The target is translation initiation factor 1A: MNRNSQKRVKKTQAAGMGGEVVRVRTPRKDLGEILGTVTGMLGGSRVTVACMDSITRMCRIRGKMKKRTWVREGDTVIVVPWEIQDDKGDVVWRYTGPQTDWLTRKGYFNNG

The starting binder is a nanobody, numbered sequentially along its chain: EVQLVESGGGLVQAGGSLRLSCVASGIIIRNHLIAWYRQPPGNERDWVATIMGRTIDYADSVKGRFTVSRDNAKNTLYLQMNSLEPEDTATYYCWDKRNNIWGQGTLVTVSS

Predicted complex (target, then binder):
């Protein structure tokens, strides 16, 4: 939707079930969202994430993520760093393997 | 009360430089995610850059030309704009994500 930004989620959609469009959420850099790879499980819904800005963060998995969302080591995720302690953050999204492949092809892991 | 006040806009010839300031009151600017946005005449606001803690991100259209810096003693965020192009003409705003507060903006006009 219109959020005072020219960047829109609709521009990054791809084909999904039914062969038409697979919607892949992209990180909102204007909101501080950063891609990362889960590097370890800490228990208590906490993980370590190696983020694209070269900072490894201890992150909480947000309670609003769907129950069926299972975050495991090796997963690609979106992290929102905490504003005051930016070596910590929240995991707000988890990508599937195919979605991670899509991000890779589109250059999201090449600093752009 | 939280306020952000931008300044430093003006008329500049293409290829020139300007430095914008965003002075904050009512918050400690280093503890907040602060972003620069711009609104070209007759268009929607576009994201320009974001700073939070150690992390700075830029829109692709300004990478390499614009630099964000922060002076914590003056509670001020700067946007150094180099190699300006007519397409950079816009009203520039700073935005505090936590409070959802915008400044009043400062107009930058880049002439050919």
């Amino acid at each position: 939707m219109n959020r005072n930004s020219q960047k829109r989620v609709k521009k990054t959609q791809a084909a999904g079930m039914g062969g038409e469009v697979v919607r892949v959420r992209t990180p909102r850099k204007d909101l501080g969202e950063i891609l990362g790879t889960v590097t370890g499980m800490l228990g208590g819904s906490r993980v370590t994430v190696a983020c694209m800005d070269s900072i490894t963060r201890m992150c909480r998995i947000r309670g609003k993520m769907k129950k069926r969302t299972w975050v495991r080591e090796g997963d690609t995720v979106i992290v929102v760093p905490w504003e005051i302690q930016d070596d910590k953050g929240d995991v707000v999204w988890r990508y599937t393997g195919p979605q991670t492949d899509w991000l890779t092809r589109k250059g999201y892991f090449n600093n752009g | 009360e939280v306020q952000l006040v931008e300044s430093g806009g003006g008329l500049v010839q293409a290829g020139g430089s300007l430095r914008l300031s965003c002075v904050a009151s009512g918050i400690i600017i280093r503890n907040h995610l602060i972003a620069w946005y711009r609104q070209p005449p007759g268009n929607e606001r576009d994201w320009v850059a974001t700073i939070m803690g150690r992390t700075i991100d830029y829109a692709d259209s300004v990478k390499g030309r614009f630099t964000v810096s922060r002076d914590n003693a003056k509670n001020t965020l700067y946007l150094q704009m180099n190699s300006l192009e007519p397409e950079d003409t816009a009203t520039y705003y700073c935005w505090d994500k936590r409070n959802n507060i915008w400044g009043q903006g400062t107009l930058v006009t880049v002439s050919s």

All structures and binding changes here come from a computational model judging predicted interfaces, not from measurement.

We begin with asparagine 31 to histidine, in the binder's CDR1, where the asparagine rests against the target's Ile84. Swapping in histidine is predicted to leave an about equally good binder. The ring lies against the same isoleucine, so one polar side chain seems to stand in for another. The starting design remains the incumbent, the best so far, on which each new mutation is made.

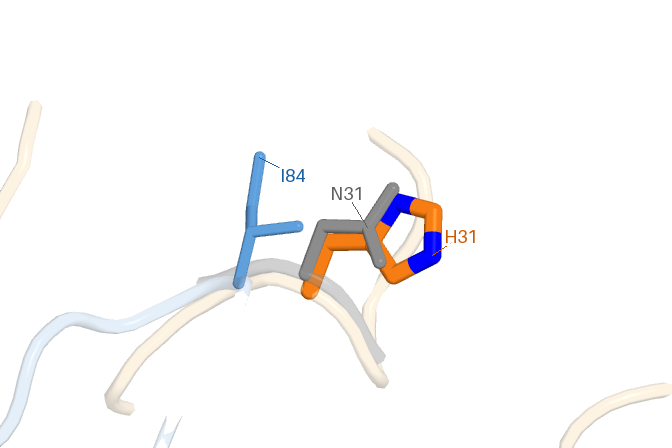
Asparagine 31 to histidine beside the target's Ile84, with the old side chain gray, the new one orange and target residues blue. The close-ups each come from a single predicted structure, whose polar contacts are dashed; some don't hold up in repeat predictions, and the text doesn't count them.

Next is arginine 54 to phenylalanine, in CDR2. The arginine makes a salt bridge and a backbone hydrogen bond with the target's Asp86. Here is what the mutation does: it lowers predicted affinity. The model cannot place this variant with confidence, but phenylalanine has no charge to offer an aspartate, which is the likely trouble. Arg54 stays.

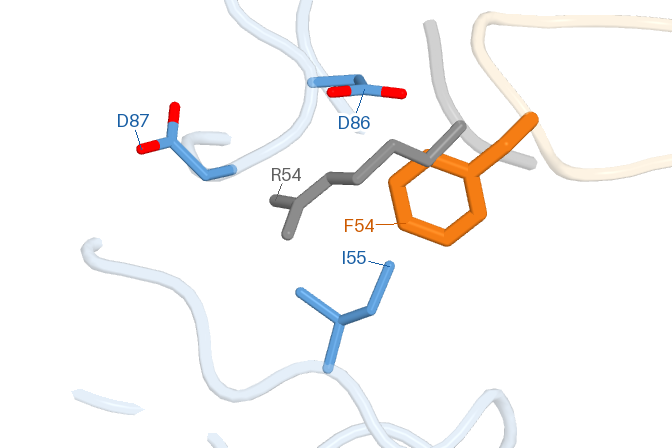
Arginine 54 to phenylalanine, with the target's Ile55, Asp86 and Asp87.

One residue along, we take threonine 55 to methionine. The threonine hydrogen-bonds to the target's Asp53. The computed verdict is an improvement, and this becomes the incumbent. Methionine gives up the hydrogen bond and settles against the target's Gly32. A glycine leaves its backbone exposed, and covering it with a long, flexible, nonpolar side chain is apparently worth more than the polar contact was.

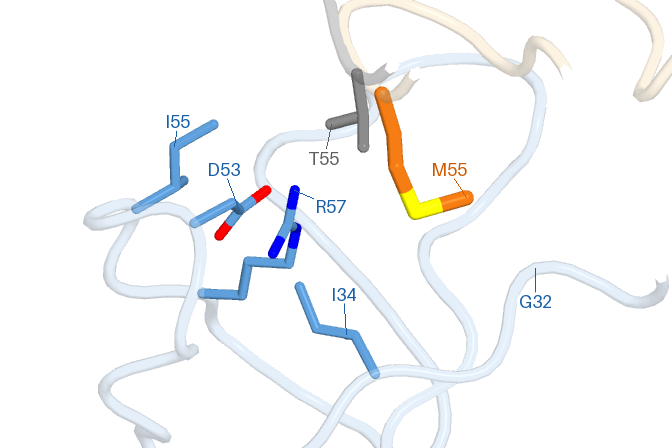
Threonine 55 to methionine, with the target's Gly32, Ile34, Asp53, Ile55 and Arg57.

Back in CDR1, the step is leucine 33 to asparagine. The leucine lies against the target's Leu31 and Glu83 and has a backbone hydrogen bond to the glutamate. Upon this mutation the complex is predicted to form far less readily, and no reliable binding geometry emerges. Asparagine is not much smaller, so I suspect the cost lies in putting a polar amide against the target's leucine. We keep Leu33.

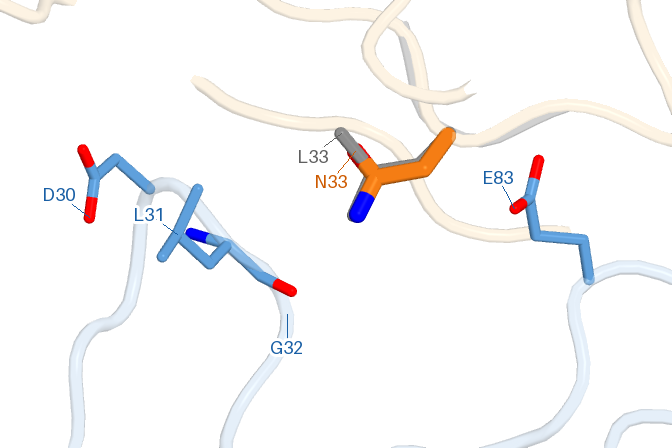
Leucine 33 to asparagine, overlaid on the earlier design's pose, with the target's Asp30, Leu31, Gly32 and Glu83.

Now comes asparagine 31 to isoleucine, at the binder's contact with the target's Ile84. If you make this mutation, predicted binding goes down sharply, and the model is unsure how the partners fit. Pairing two isoleucines sounds attractive, but this position may need a polar group, or the branched side chain may disturb the loop. The incumbent stands.

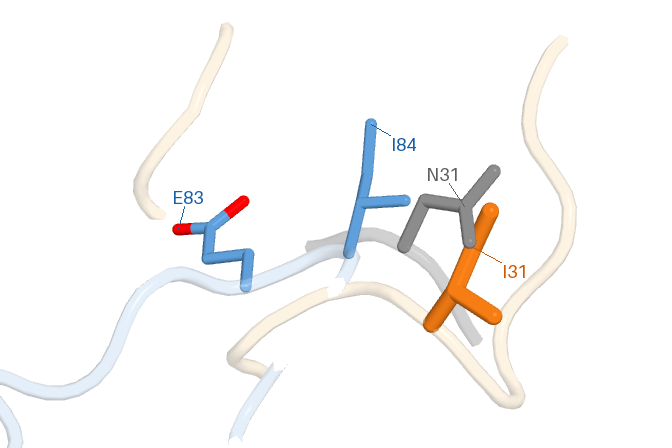
Asparagine 31 to isoleucine, with the target's Glu83 and Ile84.

In CDR3 we try arginine 98 to histidine. The arginine leans on the target's Glu83 and forms a salt bridge with it. Swapping in histidine is expected to leave a much weaker binder, with no dependable pose to inspect. Histidine is shorter and mostly uncharged at neutral pH, so it probably cannot maintain the ion pair. Arg98 is retained.

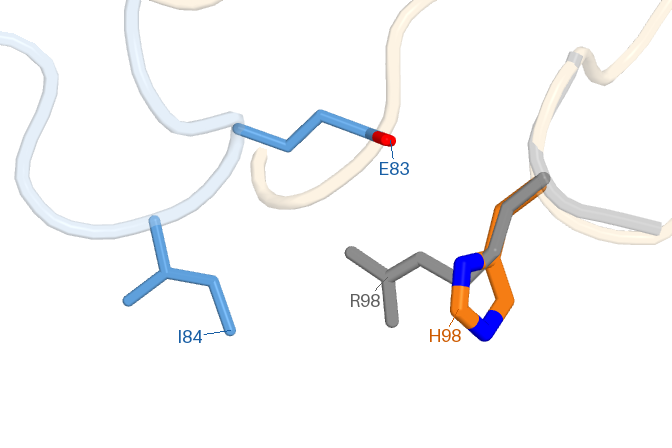
Arginine 98 to histidine, overlaid on the earlier design's pose, with the target's Glu83 and Ile84.

The next mutation is asparagine 31 to aspartate, again where the binder meets the target's Ile84. This one raises predicted affinity, and we carry it forward. Aspartate has nearly the same shape and sits against the same isoleucine, so the contacts do not explain the gain. An effect on the conformation of CDR1 is possible, but that is a guess.

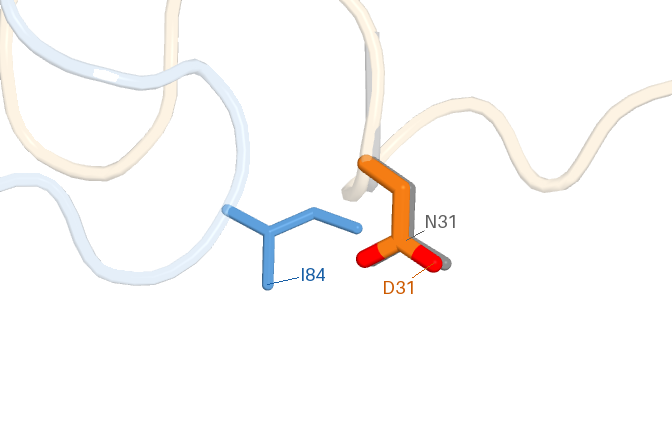
Asparagine 31 to aspartate, with the old binder overlaid on the new pose, beside the target's Ile84.

Then we take aspartate 57 to lysine, in CDR2, where the aspartate lies against the target's Lys29. In summary, it is a predicted setback. The new lysine finds no lasting partner on the target. The mutation turns a complementary pair of charges into a like pair, and repulsion is the natural reading. Asp57 stays.

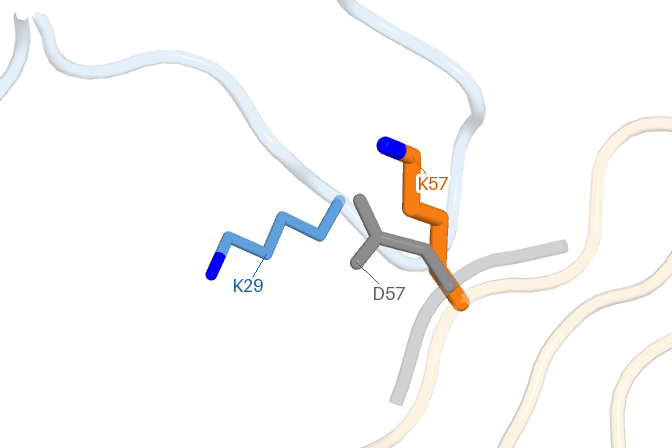
Aspartate 57 to lysine, with the target's Lys29.

Also in CDR2 is threonine 50 to serine. The threonine hydrogen-bonds to the backbone of the target's Asp30. With serine, the modelled complex forms less readily. The new residue only grazes the target's Lys29 and Asp30, and elsewhere the binder's Leu33 loses its packing against target Glu83, while its Arg54 loses the backbone hydrogen bond to target Asp86. Threonine's methyl group may hold the hydroxyl in position and help seat the whole binder. We keep Thr50.

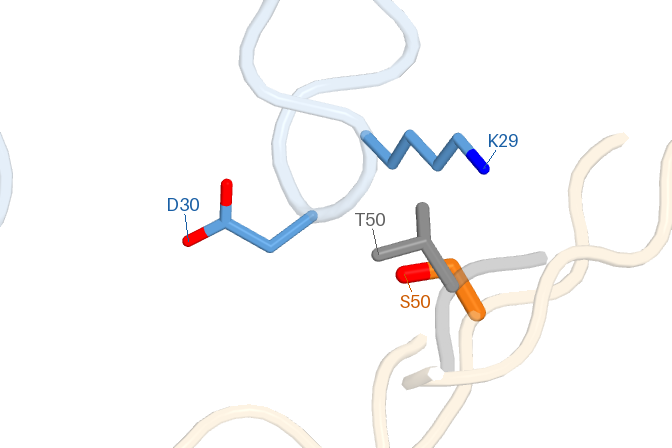
Threonine 50 to serine, with the target's Lys29 and Asp30.

We return to CDR1 for aspartate 31 to leucine, the aspartate being in contact with the target's Ile84. Make this mutation and computed binding falls steeply, with no trustworthy placement of the binder. Leucine lacks isoleucine's branch next to the backbone yet also fares badly, which points toward nonpolar character as the shared problem. Asp31 remains.

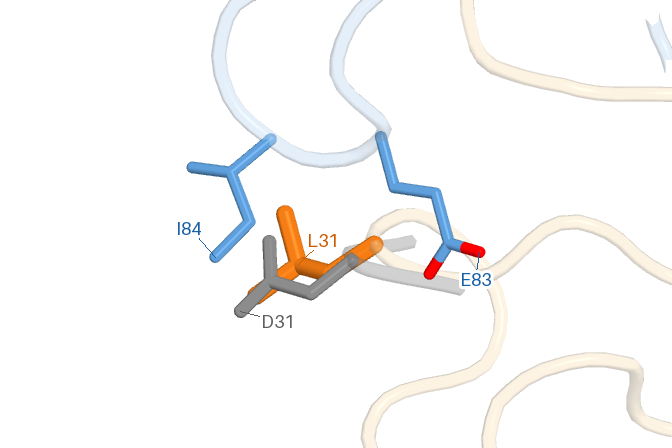
Aspartate 31 to leucine, with the target's Glu83 and Ile84.

The following step is asparagine 100 to serine, in CDR3. The asparagine hydrogen-bonds to Asn4, near the target's amino terminus. Swapping in serine should, by the prediction, leave about as good a binder. Serine makes no persistent contact with the target, so that hydrogen bond seems to be worth little, as is common for exposed polar contacts. The incumbent is unchanged.

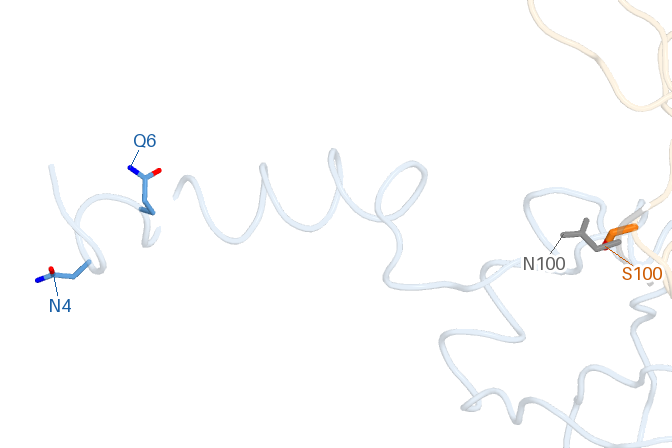
Asparagine 100 to serine, with the target's Asn4 and Gln6.

Next we try leucine 33 to arginine, replacing the side chain that lies against the target's Leu31 and Glu83. The effect is a large drop in predicted affinity, and the model settles on no convincing complex. One might expect arginine to pair with the glutamate, but taken with the asparagine result, this suggests a site that needs compact hydrophobic packing. Leu33 stays.

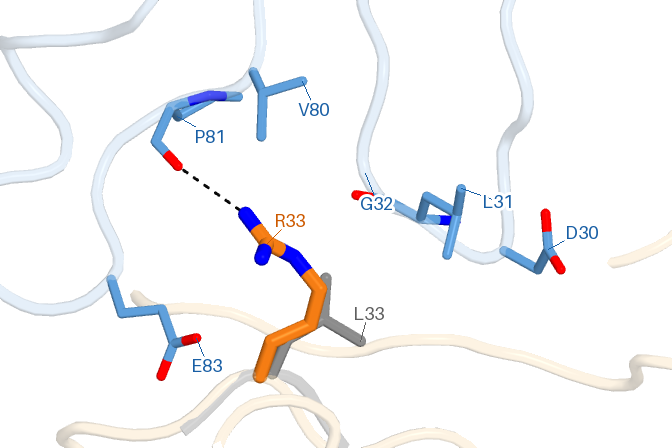
Leucine 33 to arginine, with the target's Asp30, Leu31, Gly32, Val80, Pro81 and Glu83.

Aspartate 31 to lysine reverses the charge of the binder residue that touches the target's Ile84. The computed result is a major setback, and we keep the aspartate. Lysine still lies against Ile84, so the contacts do not account for the loss. Evidently polarity alone is not enough; the length or the positive charge may suit this part of the loop poorly.

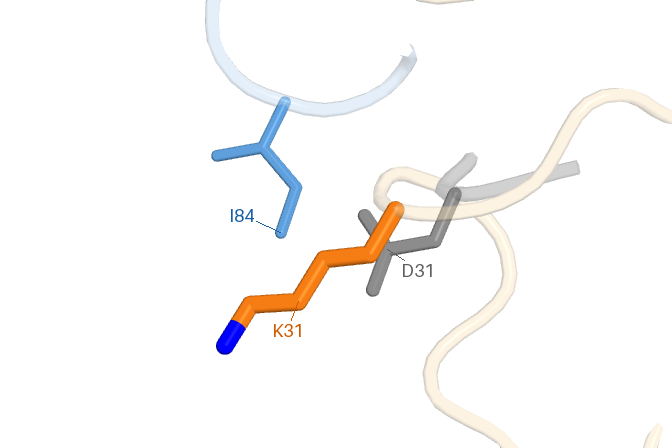
Aspartate 31 to lysine, with the target's Ile84.

At the same contact with the target's Ile84, we take aspartate 31 to serine. Upon this mutation the complex is expected to form less readily. Serine only brushes the target's Glu83 and Ile84, and although the binder's Met55 picks up target Ile34, that does not compensate. Serine is polar but probably too small to keep the contact, so Asp31 holds its place.

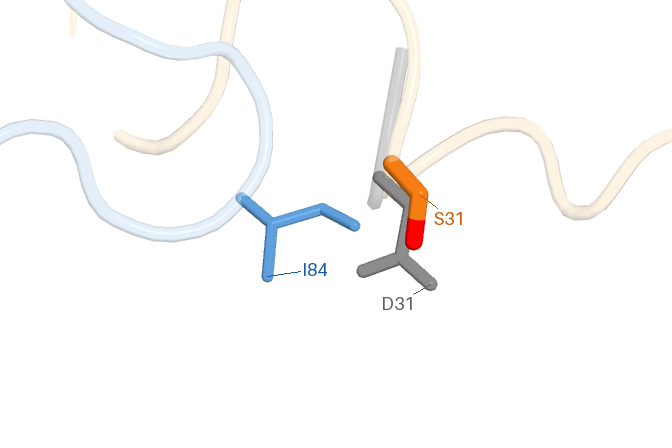
Aspartate 31 to serine, with the target's Ile84.

In CDR2, arginine 54 to tyrosine replaces the residue that holds the target's Asp86 by a salt bridge and a backbone hydrogen bond. If you make this mutation, predicted binding goes down. Tyrosine makes only glancing contact with Asp86. Neither aromatic ring has matched arginine, even with a hydroxyl available, which suggests that the positive charge matters. The incumbent stands.

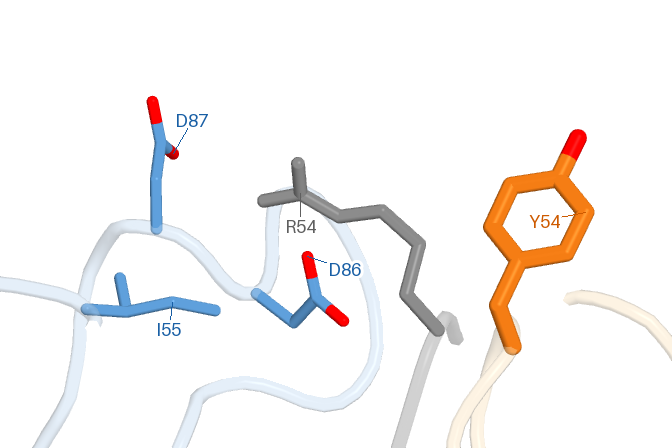
Arginine 54 to tyrosine, with the target's Ile55, Asp86 and Asp87.

Nearby is methionine 52 to isoleucine. The methionine sits against the target's Pro81 and Glu83. Swapping in isoleucine is predicted to give a stronger binder, which becomes the incumbent. Isoleucine keeps the same partners, while its neighbors gain contacts: the binder's Thr50 now presses against target Asp30, and its Met55 against target Ile34 and Pro81. The shorter, stiffer side chain probably lets CDR2 sit more snugly.

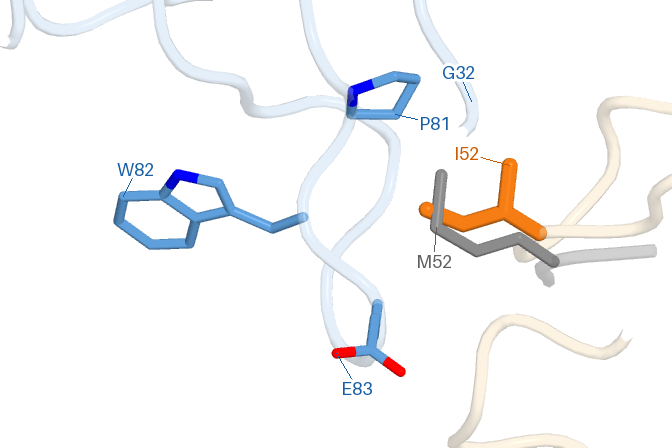
Methionine 52 to isoleucine, with the target's Gly32, Pro81, Trp82 and Glu83.

Over in CDR3, we try lysine 97 to methionine. The lysine hydrogen-bonds to the backbone of the target's Leu31. What this does is lower predicted affinity severely, leaving the binder's position uncertain. Methionine has similar reach but no charged, hydrogen-donating tip, so the tip is probably what counts. We do not carry it forward.

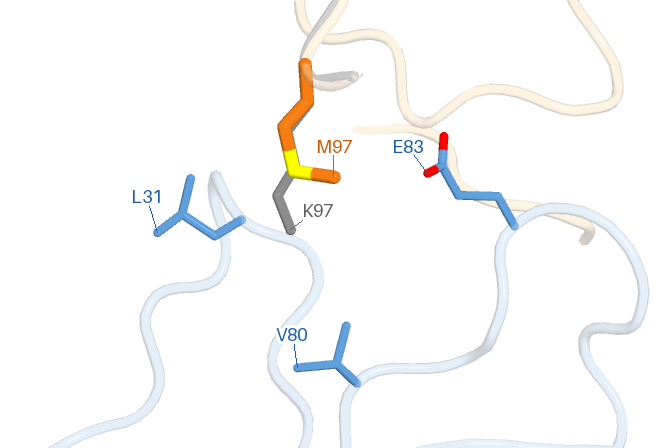
Lysine 97 to methionine, overlaid on the earlier design's pose, with the target's Leu31, Val80 and Glu83.

Then comes asparagine 100 to aspartate. In the present incumbent, this CDR3 asparagine no longer has a consistent contact with the target. The prediction amounts to a neutral change. Aspartate does not engage the target either, which fits the serine result and suggests a tolerant, peripheral position. Asn100 stays.

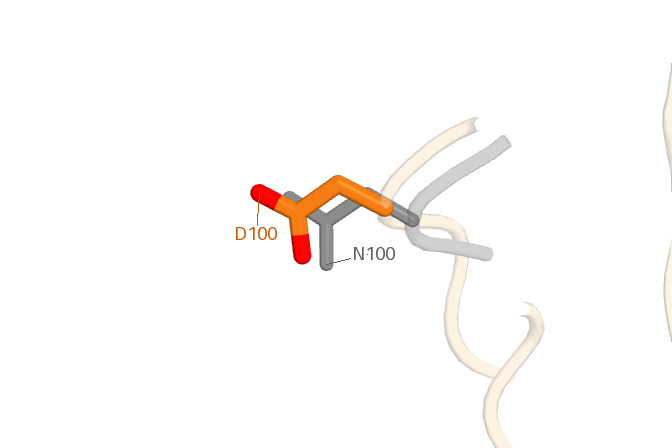
Asparagine 100 to aspartate, with no target residue close enough to be drawn.

We also take lysine 97 to arginine, at the hydrogen bond to the backbone of the target's Leu31. Upon this mutation the modelled complex forms more readily, and the variant becomes the incumbent. Arginine keeps the hydrogen bond and adds a salt bridge to the target's Glu83. Its broad guanidinium group can apparently serve both partners at once, where lysine's amine served only the backbone.

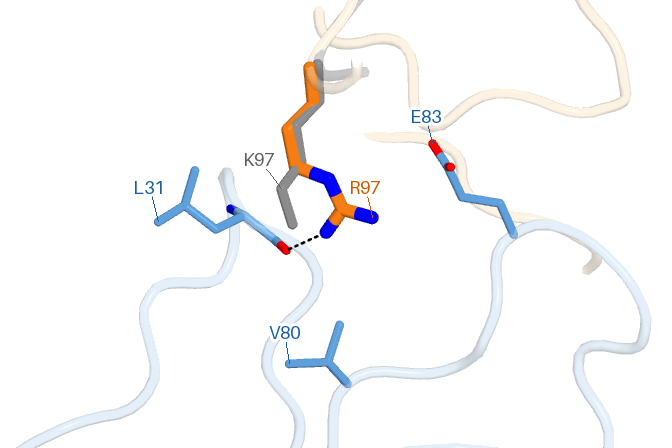
Lysine 97 to arginine, with the target's Leu31, Val80 and Glu83.

That design is the best of the run. It carries aspartate 31, isoleucine 52, methionine 55 and arginine 97, has a confidently modelled interface, and is predicted to bind far better than the starting nanobody.

Its sequence is: EVQLVESGGGLVQAGGSLRLSCVASGIIIRDHLIAWYRQPPGNERDWVATIIGRMIDYADSVKGRFTVSRDNAKNTLYLQMNSLEPEDTATYYCWDRRNNIWGQGTLVTVSS

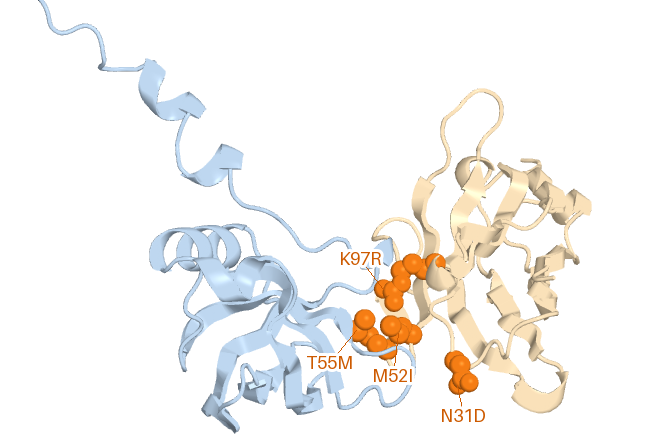
The whole final complex, with the target pale blue, the binder pale orange and the side chains that differ from the start as orange spheres.

The predictions favor a binder that grips both the target's short helix from Lys29 to Leu31 and its stretch from Pro81 to Asp86. The acidic residues of that stretch are best met with arginines: binder positions 97 and 98 for Glu83, and 54 for Asp86, with Arg97 also bonding to the backbone of target Leu31. Between these charges the model prefers nonpolar side chains, with the binder's Leu33 against target Leu31 and Glu83, a compact Ile52 against Pro81 and Glu83, and Met55 across Gly32, Ile34 and Pro81.

Along the helix, the predictions favor threonine at binder position 50 for the backbone of target Asp30, and aspartate at 57 beside target Lys29. The binder's Tyr37, Trp47 and Trp95 also contact this helix, and its Lys63 sits close to the like charge of target Lys29, but none of these is varied, so their weight is unknown. Binder position 31, against target Ile84, does best with a medium-sized polar residue, aspartate above all, while position 100 appears to matter little.

What the predictions disfavor is removing the positive charge at binder positions 54, 97 or 98, putting a polar or charged residue at 33, trimming 50 to serine, or placing lysine at 57. At 31 they argue against aliphatic side chains, lysine and, less strongly, serine, even though the target residue opposite is hydrophobic.